Q: The target is a cupin domain-containing protein from Trebonia sp.

Target sequence: MSGRAVLCDGEGIQSGLSRFTEVTGPVQWTLPGRETFLVLEGAARIEIDDGQVLELTAGDIASLPAGARTTWYLTTPFKEFWVIASAA

Starting nanobody, numbered sequentially along the chain: QVQLVETGGGLVQAGGSLRLSCVASGGTDSISAVGWFRQAPGKERDFVAGIEWSFGRTYYQDSVKGRFTISRDNAKNTVYLQMNSLKPEDTAVYYCKAEVLSDALRVEFEDVWGRGTLVTVSS

This is the structural model for those sequences.
Amino acid sequence: MSGRAVLCDGEGIQSGLSRFTEVTGPVQWTLPGRETFLVLEGAARIEIDDGQVLELTAGDIASLPAGARTTWYLTTPFKEFWVIASAA
Amino acid sequence: QVQLVETGGGLVQAGGSLRLSCVASGGTDSISAVGWFRQAPGKERDFVAGIEWSFGRTYYQDSVKGRFTISRDNAKNTVYLQMNSLKPEDTAVYYCKAEVLSDALRVEFEDVWGRGTLVTVSS
Repeated sequence: MSGRAVLCDGEGIQSGLSRFTEVTGPVQWTLPGRETFLVLEGAARIEIDDGQVLELTAGDIASLPAGARTTWYLTTPFKEFWVIASAA
Repeated sequence: QVQLVETGGGLVQAGGSLRLSCVASGGTDSISAVGWFRQAPGKERDFVAGIEWSFGRTYYQDSVKGRFTISRDNAKNTVYLQMNSLKPEDTAVYYCKAEVLSDALRVEFEDVWGRGTLVTVSS
């Protein structure tokens, strides 16, 4: 099971923490705003609809643009700190 | 403390439908996800479906895809499991589970479970 806990929400910015423990397949995520995130635990392979592929492990930081369609292949348990800024 | 109460279980014939409800109370701002698990007699508790609290992404065990739908009513802090086309193998005690961010500084999550509600599907 997986979910996002929101810590702050205001001034066009949300931030929070997520844990993914067991998933039944790749996670589909279309970004509602630019998301900058830090991997805290586990790993992710992220395929982006522009053809880019990211390979991330704990300690890595990435930023993905608003509207990007992404597919996340997670090595669980996966934890992240994330910030999502609203699209202009 | 987050507390969960399940309702809506009962006896139904194969092919029938039930809707389970899970009402969350206390400390609900820290909930990251809510899901349904089930335990048939002599079996381990198995994941059925889950929903993210804020962004609403849903997840399903393969055996229930297309038959079960998880949803949330934000105003009521309630998560529903609509179960259609029920089969005898769906017979189990259904448990609601919340994942709760318990320590933001240490990035610790904990699980909170409801008492369960029995679903019996007769052939």

A: The structures are modelled, so every effect on binding is a prediction rather than a measurement.

Q: Does Glu52→Pro make the nanobody a better binder?

A: No, it is predicted to be far poorer. Glu52 in CDR2 rests against the target's Gly3, and the mutant has no reliable pose. Proline restricts the backbone and removes an amide hydrogen, which may distort the loop.

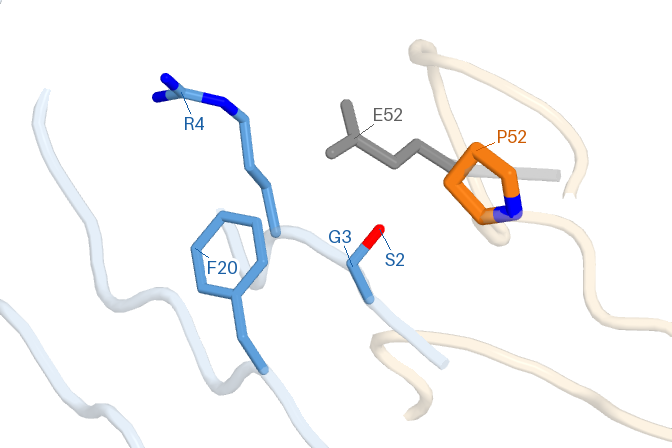
Glu52→Pro near target Gly3 and Arg4, with the old side chain gray, the new one orange and target residues blue. The close-ups each come from a single predicted structure, whose polar contacts are dashed; the description keeps to bonds found in a majority of the models.

Q: Is Ser30→Trp + Ser32→Arg bad news for binding?

A: Yes, predicted binding suffers badly. In CDR1, Ser30 only grazes the target's Ala5, while Ser32 lies against Gly3, Arg4 and Ala5, with a backbone hydrogen bond to Arg4. The mutant cannot be placed with confidence. Arginine may crowd that strand, but tryptophan could also be responsible.

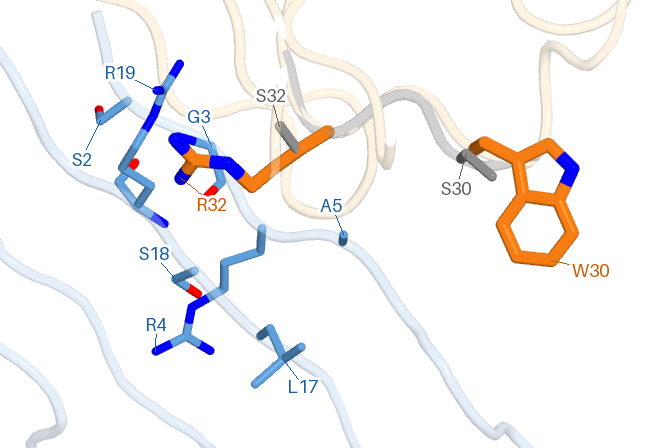
Ser30→Trp + Ser32→Arg, laid onto the earlier pose, near target Gly3, Arg4 and Ala5.

Q: How does Ala33→Ser + Val107→Glu alter recognition of the target?

A: Modelled recognition worsens. Ala33 in CDR1 contacts the target's Met1. Val107 in CDR3 sits against target Leu17, Leu40 and Lys79, with a backbone hydrogen bond to the lysine. The new pose is uncertain, but both swaps bring polar groups to largely greasy contacts, a plausible cost.

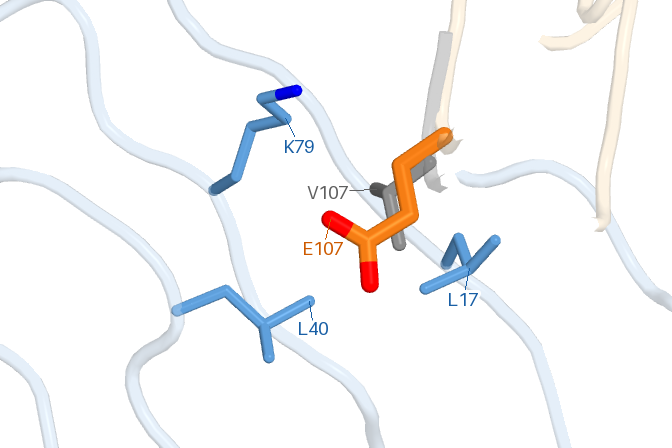
Val107→Glu beside target Leu17, Leu40 and Lys79.

Q: What's the binding outcome of Val34→Met + Asp111→Asn?

A: A large predicted reduction, with no dependable pose. Val34 in CDR1 just brushes the target's Met1, and Asp111 in CDR3 forms a salt bridge with target Arg19. Neutral asparagine cannot keep that charge pairing, though the longer methionine may contribute too.

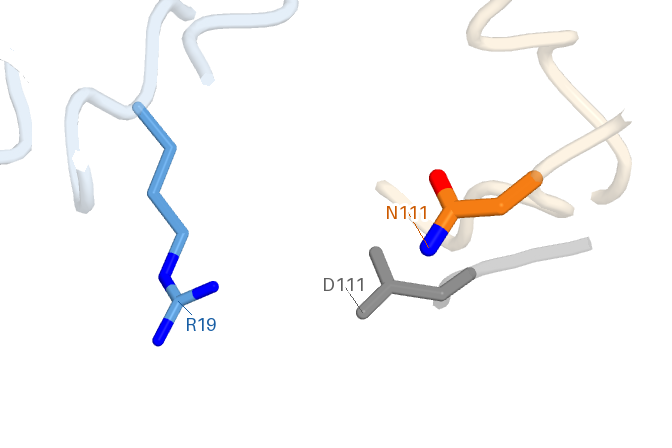
Asp111→Asn beside target Arg19.

Q: Does Ser30→Leu give a better binder?

A: Yes, it is predicted to bind better and becomes the incumbent. Where serine grazed the target's Ala5, leucine also reaches Val6 and Leu7, still lightly. Binder Glu99 gains a hydrogen bond to the backbone of target Met1, while Ser32 loses its bond to target Arg4. A nonpolar side chain seems to suit this nonpolar stretch.

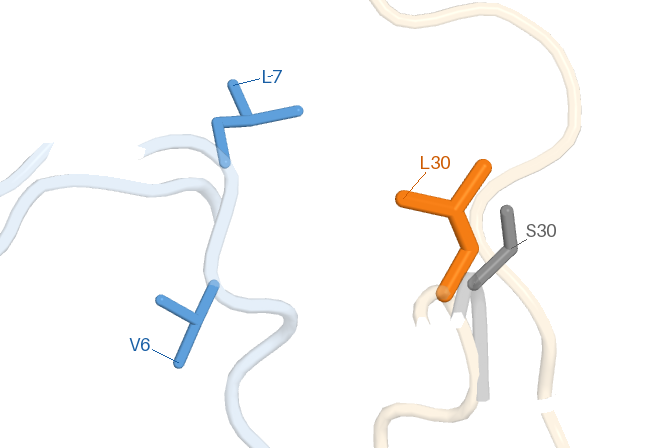
Ser30→Leu beside target Val6 and Leu7.

Q: Is Phe55→Leu + Arg57→Trp bad news for binding?

A: Yes, binding is expected to suffer greatly. In CDR2, Phe55 nestles against the target's Arg4, Trp29, Trp82 and Ile84. Arg57 lies on target Val27 and Trp29, close to the like-charged Arg4. No trustworthy pose emerges, and since both swaps reshape the contact with Trp29, neither can be singled out.

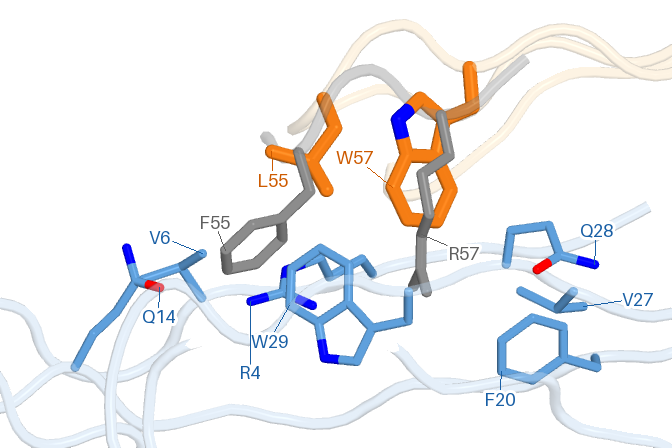
Phe55→Leu + Arg57→Trp near target Arg4, Val27 and Trp29.

Q: How does Leu30→Asn + Tyr59→His alter recognition?

A: Predicted recognition worsens. Asn30 keeps only the faint contact with target Ala5. In CDR2, His59 hydrogen-bonds to target Ser2, where tyrosine skimmed Ser2, Phe20 and Val27. Elsewhere, binder Glu99 loses its bond to Met1, and binder Leu101 leaves target Leu7. The new hydrogen bond apparently fails to offset these losses.

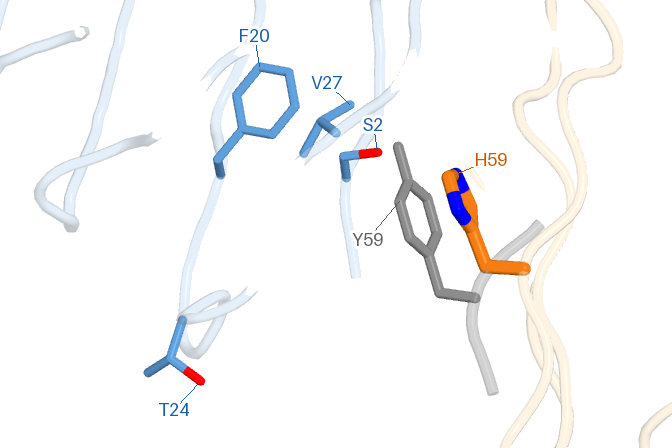
Tyr59→His among target Ser2, Phe20, Thr24 and Val27.

Q: What's the binding outcome of Glu99→Trp?

A: A steep computed reduction. Glu99 in CDR3 rests on the target's Met1, hydrogen-bonds to its backbone and pairs with Arg19. Tryptophan leaves the pose unresolved. It removes the charge and adds much bulk, and this mutant cannot tell us which matters.

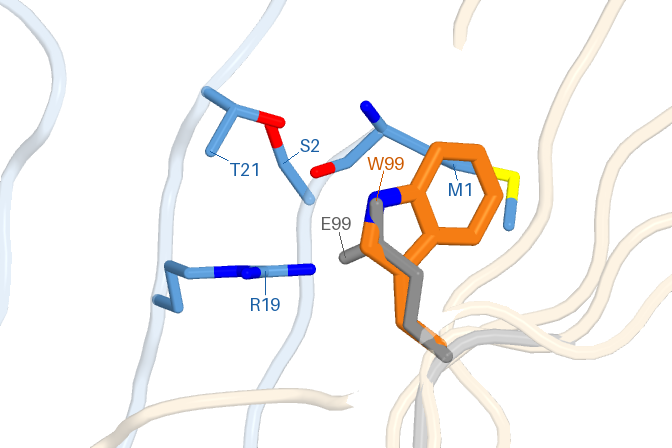
Glu99→Trp, laid onto the earlier pose, near target Met1 and Arg19.

Q: Is the Arg57→His mutant a better binder than the incumbent?

A: No, it is predicted to be much poorer, with no convincing pose. Histidine should ease any repulsion from the target's Arg4, but it is shorter and may miss the contacts arginine makes with Val27 and Trp29.

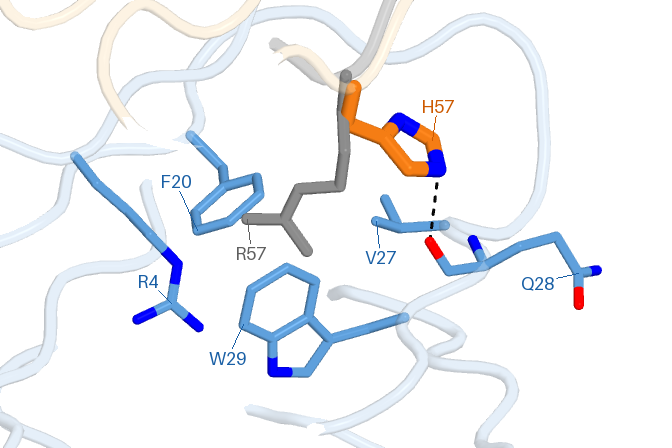
Arg57→His near target Arg4, Val27 and Trp29.

Q: Is Ser32→Gln + Arg57→Met bad news for binding?

A: Yes, modelled binding falls sharply, and the placement is unreliable. Glutamine may be too long for Ser32's spot against target Gly3, Arg4 and Ala5. Methionine is flexible like arginine but lacks its flat, charged tip, which could matter beside target Trp29. Either swap might account for the fall.

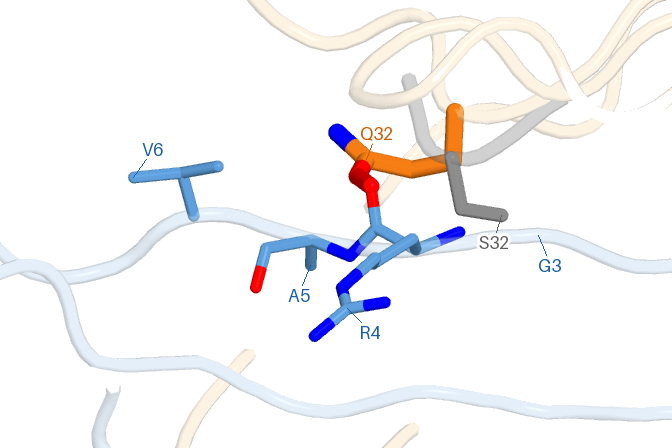
Ser32→Gln against target Gly3, Arg4, Ala5 and Val6.

Q: How does Ser54→Tyr + Glu99→Ala alter recognition?

A: Predicted recognition improves, making this the incumbent. In CDR2, Tyr54 settles onto the target's Val6, which serine hardly reached. Ala99 still contacts target Met1 but gives up the hydrogen bond and the salt bridge with Arg19. Binder Glu52 gains a hydrogen bond to the backbone of target Arg4.

Neither swap can take sole credit. Still, the charge at position 99 is dispensable here, which suggests that bulk was tryptophan's problem.

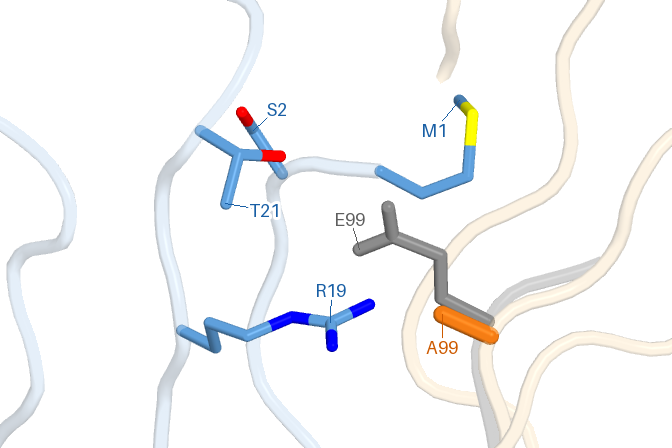
Glu99→Ala near target Met1 and Arg19.

Q: What's the binding outcome of Phe55→Leu alone?

A: A large predicted reduction, without a credible pose. Leucine is still hydrophobic, so greasiness seems insufficient. The broad ring probably fits against the target's Arg4, Trp29, Trp82 and Ile84 in a way a smaller, branched chain cannot.

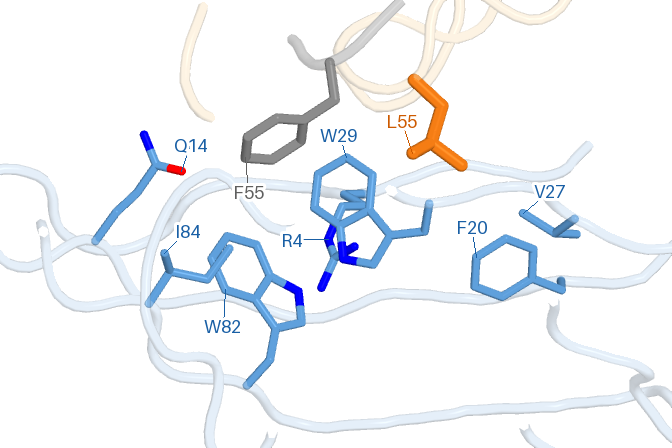
Phe55→Leu among target Arg4, Trp29, Trp82 and Ile84.

Q: Does Arg57→Phe give a better binder?

A: No, a far poorer one is predicted. A nonpolar ring might seem suited to the target's Val27 and Trp29, yet the model finds no firm pose. Arginine's reach, or the attraction between its positive tip and the tryptophan ring, may be what counts.

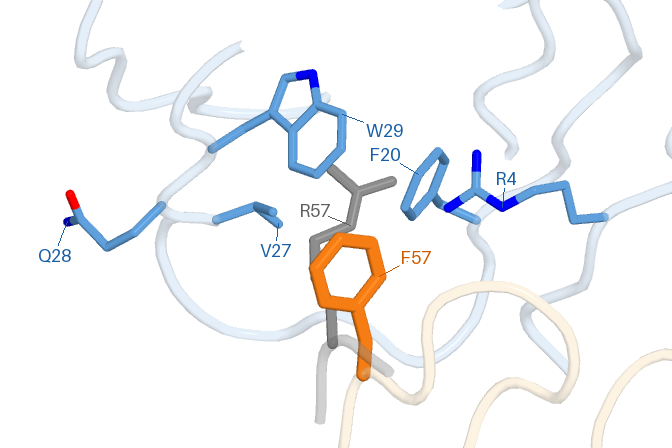
Arg57→Phe near target Arg4, Val27 and Trp29.

Q: Is Gly35→Arg + Phe55→Leu bad news for binding?

A: Yes, predicted binding suffers heavily, and the pose is in doubt. Gly35 in CDR1 lies at the edge of the target's Met1, where arginine might not fit. But losing the ring beside target Trp29 and Trp82 is already very costly alone, so this says little about position 35.

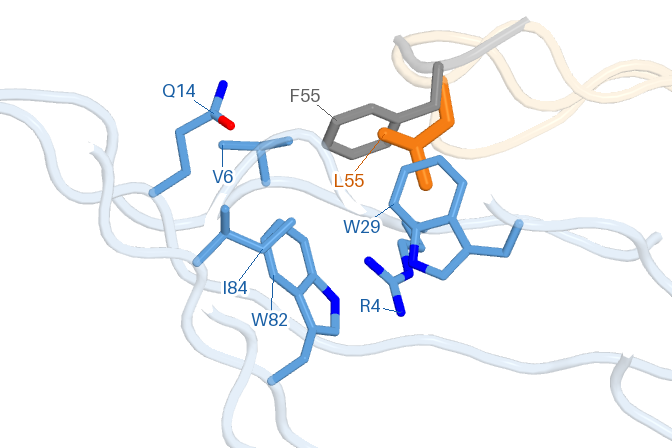
Phe55→Leu, laid onto the earlier pose, near target Arg4, Trp29 and Trp82.

Q: How does Arg57→Tyr alter recognition?

A: Modelled recognition worsens greatly, with no secure placement. Adding a hydroxyl to the ring does not help. Histidine, phenylalanine and tyrosine each fare badly alone, suggesting that arginine's fit on target Val27 and Trp29 outweighs any repulsion from Arg4.

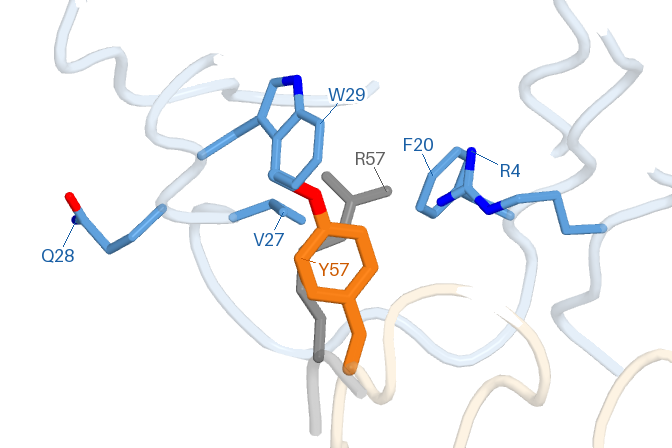
Arg57→Tyr near target Arg4, Val27 and Trp29.

Q: What's the binding outcome of Ser32→Ala + Val107→Ala?

A: A predicted improvement, and a new incumbent. Ala32 contacts target Gly3 as well as Arg4 and Ala5, which serine was touching, and binder Ala33 picks up target Ser2. Ala107 gives up packing against target Leu40 and Lys79 but keeps Leu17 and the backbone hydrogen bond to Lys79. Smaller side chains may let the loops sit closer, though the swaps' shares are unknown.

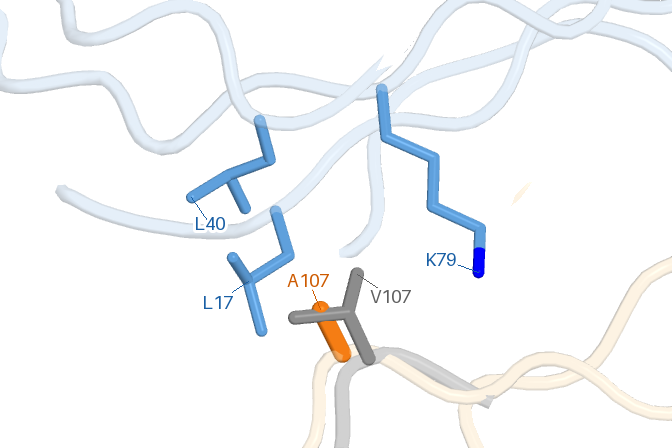
Val107→Ala beside target Leu17, Leu40 and Lys79.

Q: Does Ala32→Pro + Lys97→Leu make a better binder?

A: No, it is expected to be far poorer, and its pose is unsettled. Proline may bend CDR1 where it follows target Gly3, Arg4 and Ala5. Lys97 in CDR3 lies against target Met1 and forms a salt bridge with Glu22, which leucine cannot do. Either change could be the cause.

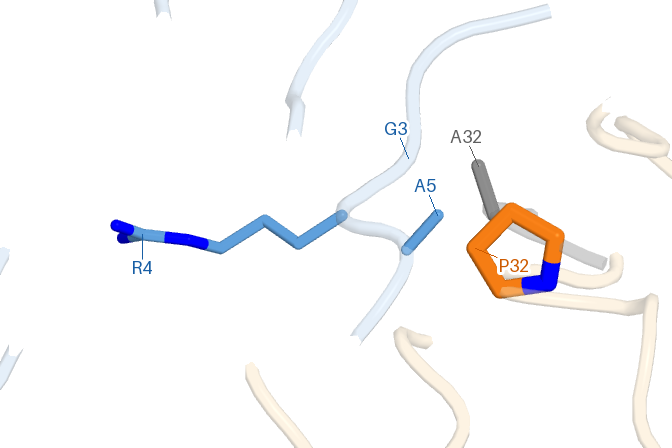
Ala32→Pro against target Gly3, Arg4 and Ala5.

Q: Is Val34→Phe + Asp111→Tyr bad news for binding?

A: Yes, predicted binding drops steeply, with no reliable pose. Tyrosine forfeits the salt bridge to target Arg19, and phenylalanine adds bulk where valine only brushes target Met1. Both mutants that replace Asp111 also enlarge Val34, so the effects remain entangled.

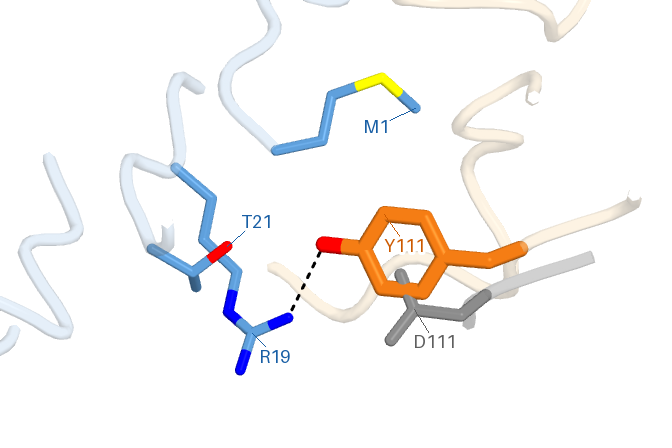
Asp111→Tyr near target Met1, Arg19 and Thr21.

Q: Which design is best overall?

A: The one carrying Ser30→Leu + Ser32→Ala + Ser54→Tyr + Glu99→Ala + Val107→Ala. It is predicted to bind far better than the starting nanobody, with a confidently modelled interface.

Final sequence: QVQLVETGGGLVQAGGSLRLSCVASGGTDLIAAVGWFRQAPGKERDFVAGIEWYFGRTYYQDSVKGRFTISRDNAKNTVYLQMNSLKPEDTAVYYCKAAVLSDALRAEFEDVWGRGTLVTVSS

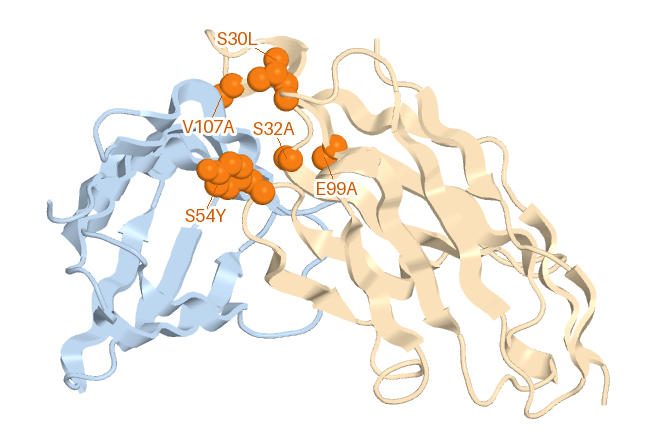
The whole final complex, with the target pale blue, the binder pale orange and side chains that differ from the start as orange spheres.

Q: What does this target want from a binder?

A: In CDR2, the predictions favor Phe55 against the target's Trp29, Trp82 and Ile84, and Arg57 across Val27 and Trp29. Binder Glu52 hydrogen-bonds to the backbone of target Arg4. Tyr54 covers target Val6 and, in the final model, hydrogen-bonds to Asp9 and Gln14.

Along the target's N-terminal stretch, they favor leucine at binder position 30 and small side chains at 32, 33 and 99. Framework residues Phe37 and Phe47 help enclose target Met1. Binder Leu101, Ala107 and Phe109 supply nonpolar cover for target Leu17. The salt bridges from binder Lys97 to target Glu22 and binder Asp111 to target Arg19 look worth keeping, though neither is tested alone.

The predictions argue against proline at binder position 52, leucine at 55, rings at 57 and tryptophan at 99. Less certainly, since the evidence comes from paired swaps, they also discourage bulk at 32 or 34, proline at 32 and a negative charge at 107.